# Editing a helical minibinder against PhaE

The starting design is a 92-residue minibinder, two helices joined by a loop, that lies along the helices of its target: the poly(3-hydroxyalkanoate) polymerase subunit PhaE from a Chloroflexota bacterium. Every structure here is computed, and every binding outcome is a prediction drawn from those structures rather than a measurement.

Target sequence: MEAEKNIWEQNIALWEKWTSNYTDTMFKAMEKTLDQSTLFRGQVDKAVSAAMSTQFEMTLVSLKALERQVEGLSAKVDKLVQEKK

Starting design: DLIRELRRVRRKLRGLRADVEELIREFREYKEKKKKADEKEKEKAGKDEKEELERALRELRRKARRAIREGREIERLIRRILREVRRLLRAL

Predicted structure:
């Protein structure tokens, strides 16, 4: 139960980072790099694009884990409700 | 009903996962187009290509904003469900 609780907290924390304004700020940065010189744009754009790719992949991993955990919790709740009856 | 809420969250999570998978795919396509446009820009400028990239990025941003809103709703639901589960476990 405590180990399961920690996994929930870890996934929620990753999700909170995704739901912050971080993603919107990164898109704004990429939009601005389209107007800048090729040399400066290349360095900033590469770093921002890599960060966005990492964030999307981490978010996908977190969502898949949450799906499995919700399915497991649903089964446990069903069992508890049946036993209480 | 807690079971109904868990089923609702599961459906929303599946939908959000599909949206994020689409975002990942479309962002890869944007990066490919951007790389090719940057190679062209070194030799000759393409104003139409820049406008196409800007439109694609705005569309990605709109889809990401929608996914963020869906994620915030799911987070709120999960937090509520965890509170109810804790109450149920204390009653046992």
């Amino acid at each position: 139960m405590e180990a399961e609780k920690n996994i929930w907290e870890q996934n929620i924390a990753l999700w909170e980072k995704w739901t912050s304004n971080y993603t919107d700020t990164m898109f704004k940065a990429m939009e601005k790099t389209l107007d800048q010189s090729t040399l400066f744009r290349g360095q900033v754009d590469k770093a921002v694009s890599a960060a966005m790719s990492t964030q999307f992949e981490m978010t996908l991993v977190s969502l898949k884990a949450l799906e499995r955990q919700v399915e497991g919790l649903s089964a446990k709740v069903d069992k508890l409700v049946q036993e209480k009856k | 009903d807690l079971i109904r809420e868990l089923r609702r969250v599961r459906r929303k999570l599946r939908g959000l996962r599909a949206d994020v998978e689409e975002l990942i795919r479309e962002f890869r396509e944007y990066k490919e187009k951007k790389k090719k446009a940057d190679e062209k820009e070194k030799e000759k400028a393409g104003k139409d290509e820049k406008e196409e990239l800007e439109r694609a990025l705005r569309e990605l941003r709109r889809k990401a904003r929608r996914a963020i809103r869906e994620g915030r709703e799911i987070e709120r639901l999960i937090r509520r469900i965890l509170r109810e589960v804790r109450r149920l476990l204390r009653a046992l």

The binder's first helix runs mainly along the target stretch from S49 to D78. Its second helix returns along the earlier part of the target, passing L34, F27, W18 and W8. Each mutant is built on, and compared with, the best design so far, which I call the incumbent.

## 1. E to K at position 54

Changing E to K at position 54 yields a tighter predicted binder. In the second helix, the original glutamate rests against the target's L34 but also puts a negative charge near its D35. Lysine keeps the leucine contact and turns that repulsion into a salt bridge, which probably explains the gain. Nearby pairings shuffle too: binder K50 gives up target D35, and binder R58 takes over target E31 from R61. This mutant becomes the incumbent.

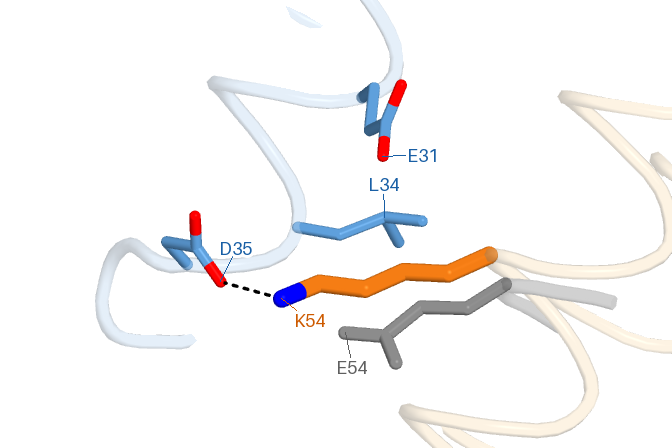
E to K at position 54 with target E31, L34 and D35; in all close-ups the old side chain is gray, the new one orange and the target's residues blue. Throughout, dashed lines are the polar contacts of just the one model drawn; the text counts only contacts that most of the models share.

## 2. L to F at position 57

After L to F at position 57, predicted binding is sharply reduced. This second-helix leucine nestles among the target's F27, M30 and E31. Phenylalanine keeps those partners and also reaches L34, but binder L53 loses target L34 and binder L60 loses target F27. The ring seems to crowd its neighbors off the surface, so leucine stays.

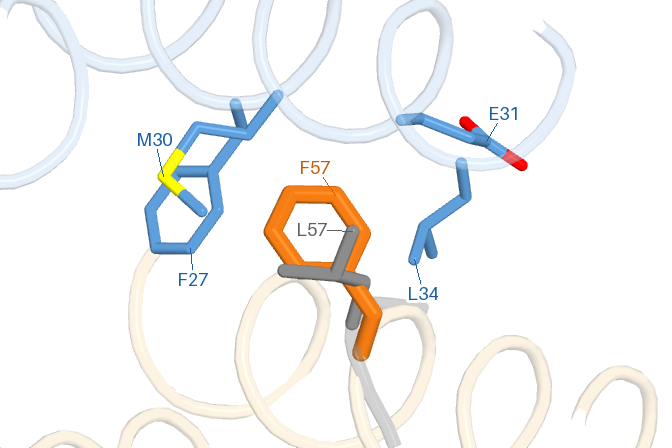
L to F at position 57, with target F27, M30, E31 and L34.

## 3. R to E at position 17

With R to E at position 17, the binder is expected to hold on about as tightly as the incumbent. The arginine, in the first helix, lies across the target's L60, K64 and E67 and forms a salt bridge with E67. Glutamate still touches L60 and K64 and adds L63, though it sits near the like charge of E67. Binder R14 now pairs with that target glutamate, which may offset the reversal. The incumbent is unchanged.

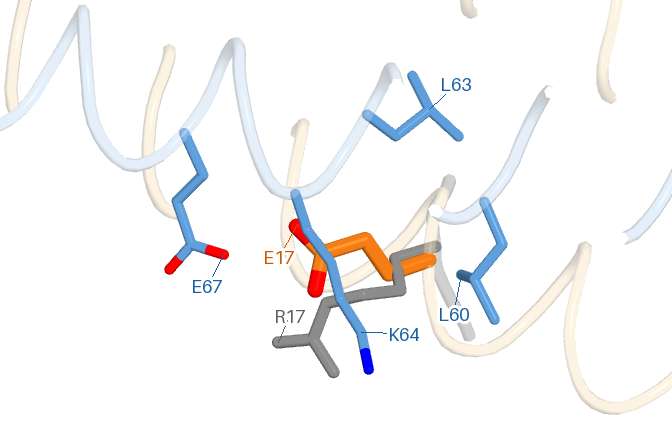
R to E at position 17, with target L60, L63, K64 and E67.

## 4. R to Q at position 17

Predicted affinity for the mutant with R to Q at position 17 stays about the same. Glutamine lies against the target's L60, L63 and K64, and replaces the salt bridge with hydrogen bonds to E67 and the backbone of L63. Binder R14 again picks up target E67. A positive charge at position 17 looks dispensable, but with nothing gained, arginine remains.

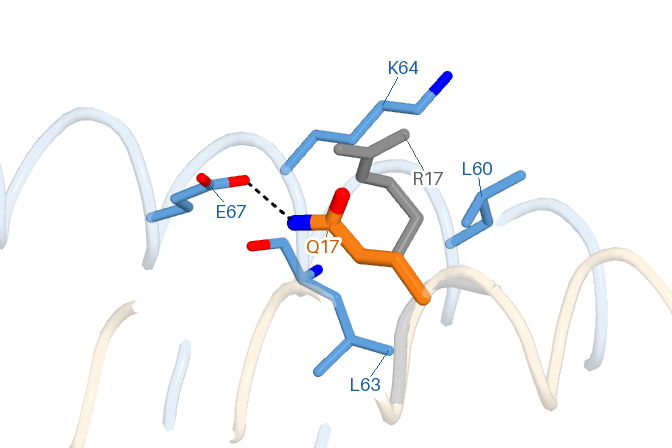
R to Q at position 17, with target L60, L63, K64 and E67.

## 5. L to K at position 13, R to M at position 14, E to P at position 41

The mutant combining L to K at position 13, R to M at position 14 and E to P at position 41 is predicted to bind far less tightly. In the incumbent, first-helix L13 sits against target L66, E67 and V70, its neighbor R14 pairs with target E71, and loop residue E41 pairs with target R41. The mutant cannot be placed reliably, so its contacts are unknown. A lysine in a largely hydrophobic site is a plausible culprit, but the edits cannot be separated. None is kept.

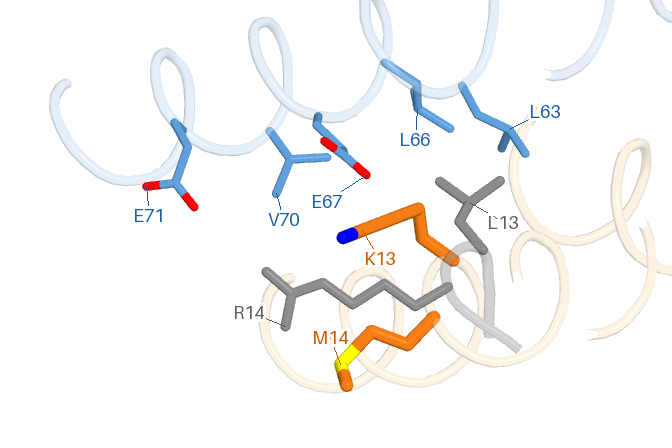
L to K at position 13 and R to M at position 14, with target L63, L66, E67, V70 and E71.

## 6. L to R at position 16

Putting R in place of L at position 16 gives a much looser predicted binder. Both side chains reach from the first helix to the target's W15 and L63, so the contacts alone don't explain the drop. The likely cost is burying a charge between hydrophobic residues with no acid to pair with. Leucine stays.

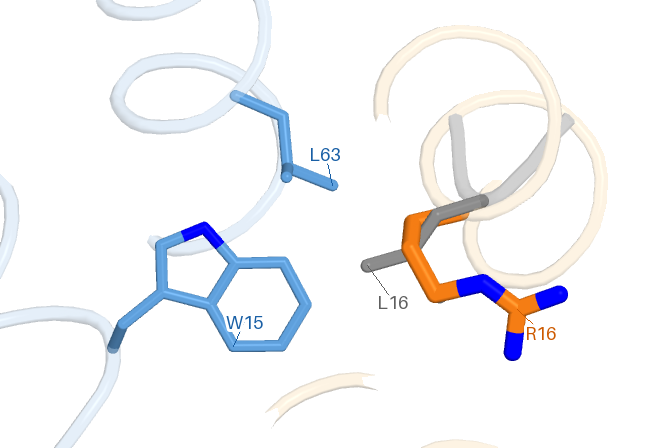
L to R at position 16, with target W15 and L63.

## 7. F to N at position 27

Modelled binding after F to N at position 27 is reduced. This first-helix ring fills a site formed by the target's M30, S49, M52 and F56. Asparagine retains only F56 and adds a hydrogen bond to S53, apparently poor compensation for the lost hydrophobic surface. The edit is dropped.

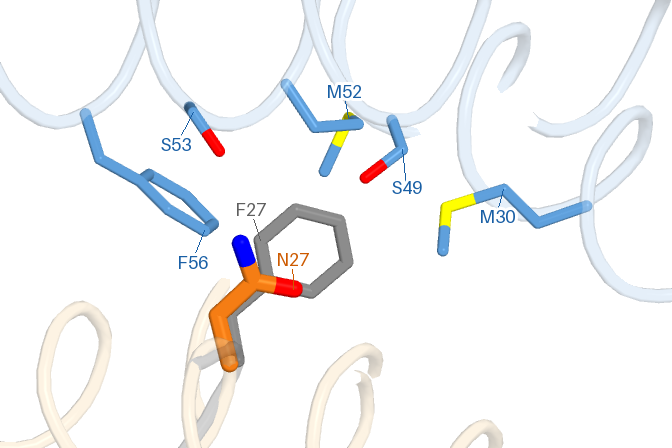
F to N at position 27, with target M30, S49, M52, S53 and F56.

## 8. I to S at position 24, F to L at position 27, L to A at position 60

After I to S at position 24, F to L at position 27 and L to A at position 60, the binder is expected to hold on more loosely. Serine 24 keeps the target's F56 but loses its L60. Leucine 27 keeps target M30, M52 and F56 but loses S49, while alanine 60, on the second helix, still touches target F27. Every edit shrinks a hydrophobic side chain, so thinner packing is a reasonable explanation, though no single edit can be blamed. The incumbent stands.

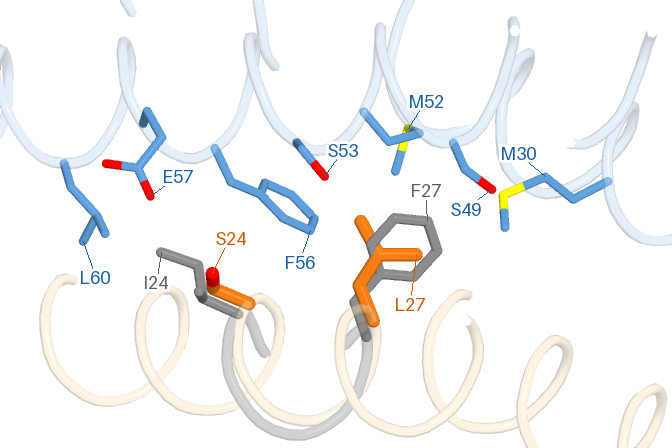
F to L at position 27 and I to S at position 24, with target M30, S49, M52, S53, F56, E57 and L60.

## 9. V to A at position 20, L to I at position 53, L to F at position 60

With V to A at position 20, L to I at position 53 and L to F at position 60, predicted affinity falls steeply. Originally, first-helix V20 meets target L60 and L63, while second-helix L53 and L60 meet target L34 and F27, respectively. No trustworthy arrangement emerges for the mutant. All the replacements are hydrophobic, which suggests that shape matters in at least one of these sites. The set is discarded.

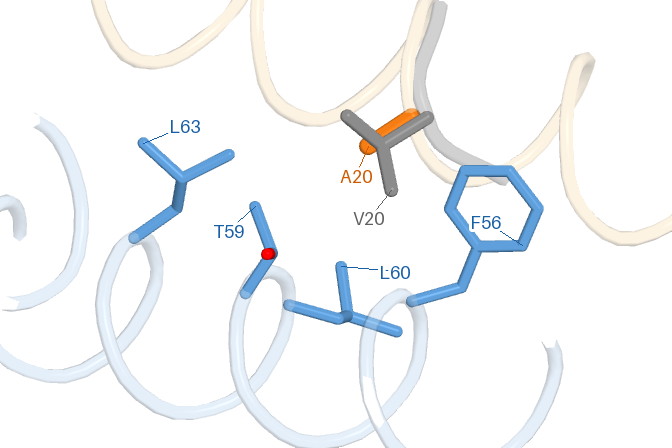
V to A at position 20, with target F56, T59, L60 and L63.

## 10. I to Q at position 3

The mutant with I to Q at position 3 is computed to bind more tightly than the incumbent. Near the start of the first helix, isoleucine touches the target's V77. Glutamine instead forms a hydrogen bond with the adjacent D78. A polar side chain plausibly suits this edge of the interface, where an acid lies within reach. This is the new incumbent.

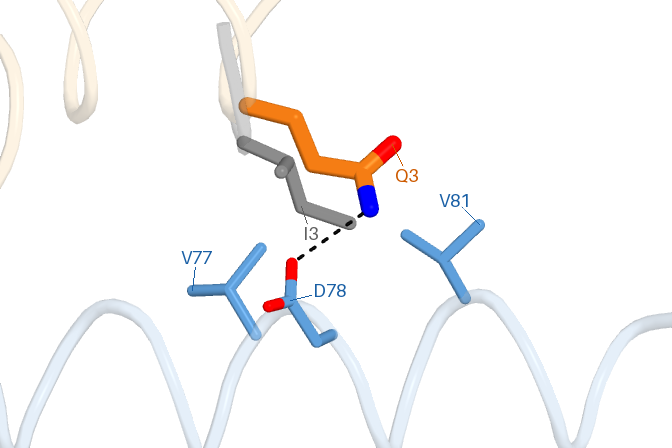
I to Q at position 3, with target V77, D78 and V81.

## 11. A to L at position 45, G to L at position 71, L to F at position 88

Together, A to L at position 45, G to L at position 71 and L to F at position 88 yield a tighter predicted binder. In the loop, alanine 45 has no consistent partner, whereas leucine reaches target L34 and R41. Binder K42 and E43 also gain backbone hydrogen bonds with target T38.

In the second helix, glycine 71 offers only a backbone hydrogen bond to target W15, while leucine lies against both W15 and W18. Phenylalanine 88 keeps target L80 and adds V81. Each edit covers more hydrophobic surface, so any could contribute, and all are carried forward.

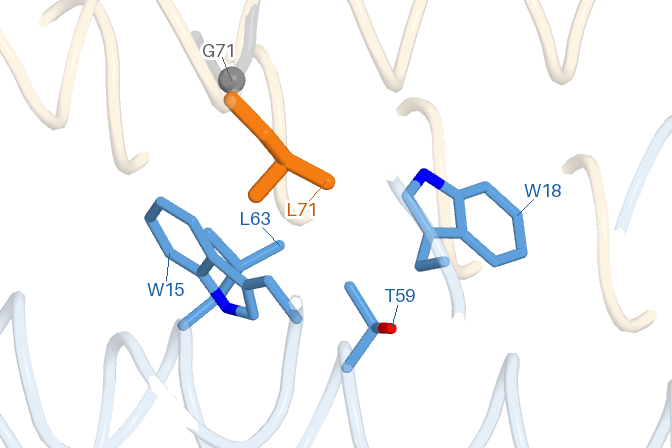
G to L at position 71, with target W15, W18, T59 and L63.

## 12. K to F at position 34, D to E at position 38, E to Q at position 70

Following K to F at position 34, D to E at position 38 and E to Q at position 70, predicted binding is weaker. Late in the first helix, phenylalanine 34 still touches target L34 and D45 but cannot form lysine's salt bridge to D45. Glutamate 38 only grazes target G42, where aspartate pairs with R41. Position 70 has no regular target partner either way. The lost charge pairs could be responsible, as could the loop's lost hydrogen bonds to target T38. These edits are set aside.

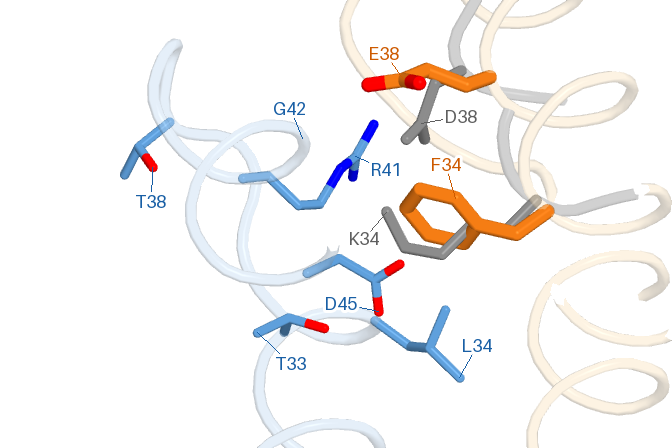
K to F at position 34 and D to E at position 38, with target T33, L34, T38, R41, G42 and D45.

## 13. E to S at position 5, K to E at position 36, D to E at position 38

With E to S at position 5, K to E at position 36 and D to E at position 38, the modelled grip is about as tight as the incumbent's. First-helix positions 5 and 36 make no lasting target contact before or after. This time glutamate 38 preserves the salt bridge with target R41, suggesting that either acid can serve. The incumbent stays.

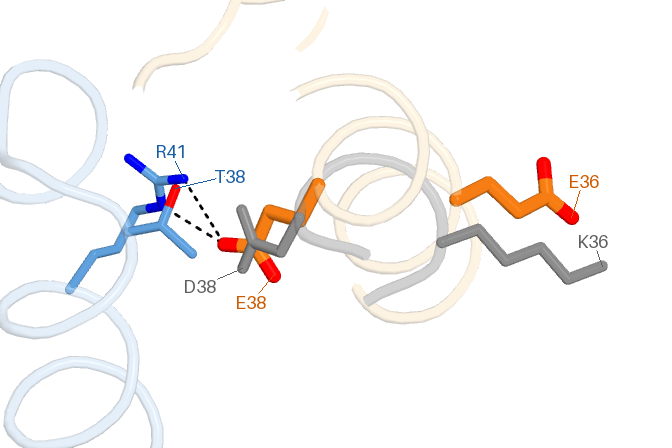
D to E at position 38 and K to E at position 36, with target T38 and R41.

## 14. K to F at position 34

For K to F at position 34 alone, predicted affinity goes down. The ring touches target L34, R41 and D45 and removes lysine's like-charge encounter with R41, but it also forfeits the D45 salt bridge. That pairing seems worth more than the added packing, and this edit could account for the decline in mutant 12. Lysine is retained.

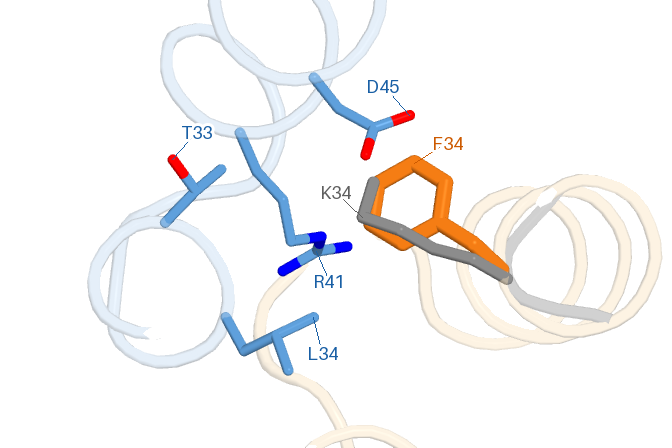
K to F at position 34, with target T33, L34, R41 and D45.

## 15. R to I at position 10

The mutant with R to I at position 10 is expected to bind about as tightly as the incumbent. Both side chains lie against the target's V70 and E71, and neighboring binder R14 gains salt bridges with target E67 and E71. This first-helix position may mainly supply packing, which either residue can do. Arginine stays.

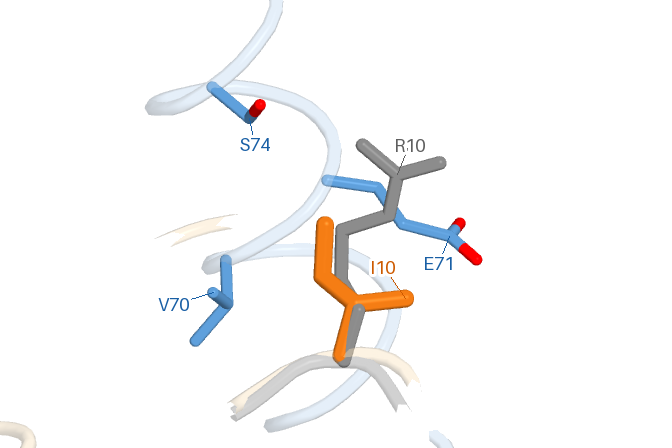
R to I at position 10, with target V70, E71 and S74.

## 16. R to E at position 72

Swapping R for E at position 72 gives a predicted binder equivalent to the incumbent. The second-helix arginine only brushes the target's T19, and glutamate has no stable partner. So little contact probably leaves the charge unimportant. The edit is not kept.

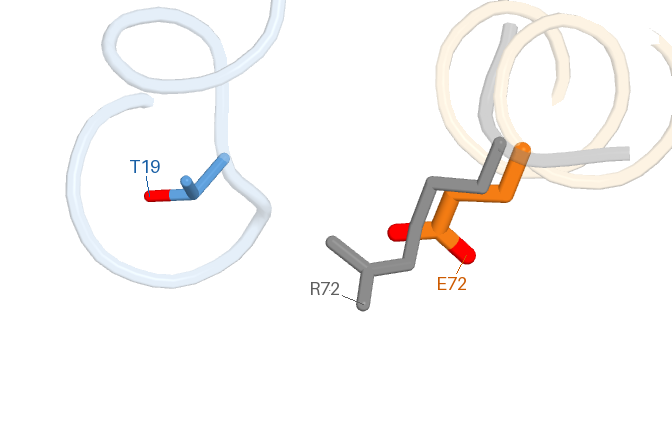
R to E at position 72, with target T19.

## 17. V to P at position 9

Computed binding after V to P at position 9 is greatly reduced. Valine touches the target's V70, and proline loses that contact. Proline also lacks the backbone NH needed for helical hydrogen bonding, so it may distort the first helix. Changes farther away fit that idea: binder Q3 loses target V81, and binder L71 loses target W18. Valine remains.

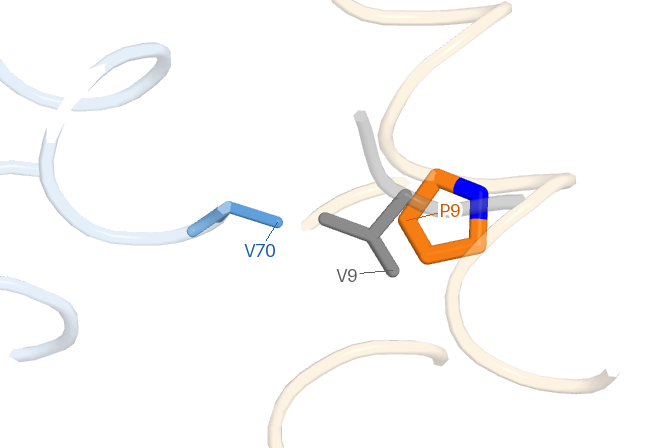
V to P at position 9, with target V70.

## 18. R to F at position 17

After R to F at position 17, the binder is predicted to hold on more loosely. Phenylalanine touches the target's L63, K64 and E67, but loses L60 and the E67 salt bridge. Binder R10 and R14 both pair with target E67 instead. Since glutamate and glutamine are tolerated here on an earlier incumbent, losing the bridge is unlikely to be the whole reason. A rigid ring may suit this partly charged site less than a flexible polar chain that still reaches target L60. The incumbent stands.

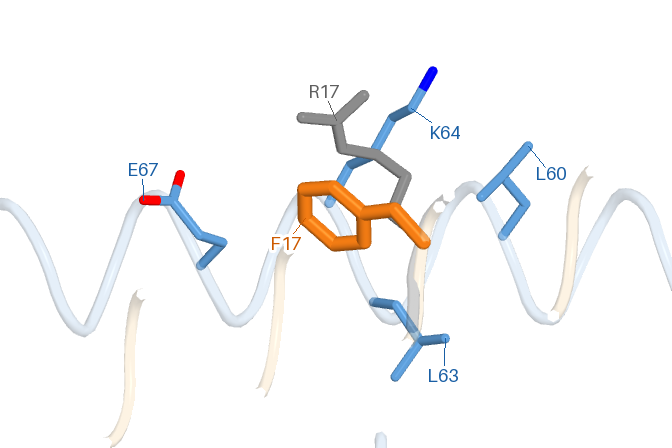
R to F at position 17, with target L60, L63, K64 and E67.

## The best design and what this target wants

The best design is mutant 11, which carries Q3, L45, K54, L71 and F88. Its modelled interface is confident, and it is predicted to bind far better than the starting design.

Final design: DLQRELRRVRRKLRGLRADVEELIREFREYKEKKKKADEKEKEKLGKDEKEELKRALRELRRKARRAIRELREIERLIRRILREVRRFLRAL

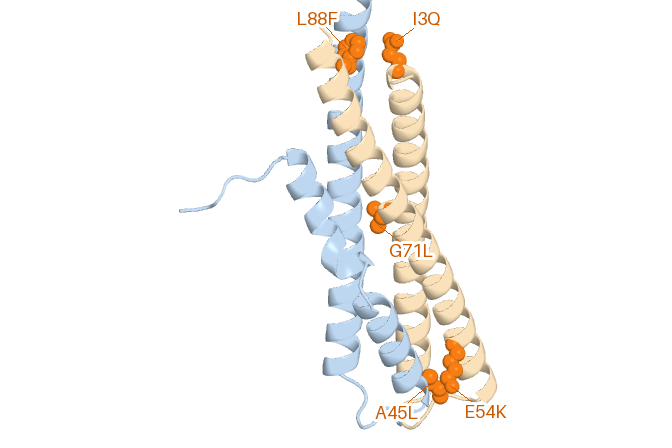
The whole final complex, with the target pale blue, the binder pale orange and side chains that differ from the start as orange spheres.

The predictions favor a well-fitted hydrophobic seam on intact helices. Binder L16 against target L63, F27 against target M52 and F56, and L57 against target F27 and M30 have the clearest support. Binder L13, V20, I24, L53 and L60 extend the seam, though they change only in combinations. Larger hydrophobic side chains at 45, 71 and 88 are favored as a set, covering target L34, the W15 and W18 patch, and L80 and V81.

Around that seam, the predictions favor partners for the target's acids: binder K54 for D35, K34 for D45 and Q3 for D78. Position 17 accepts flexible polar side chains of either charge or none, and positions 10 and 72 tolerate the swaps tried. The things to avoid are proline at 9, arginine at 16, a small polar residue at 27, an acid at 54, and phenylalanine at 17, 34 or 57.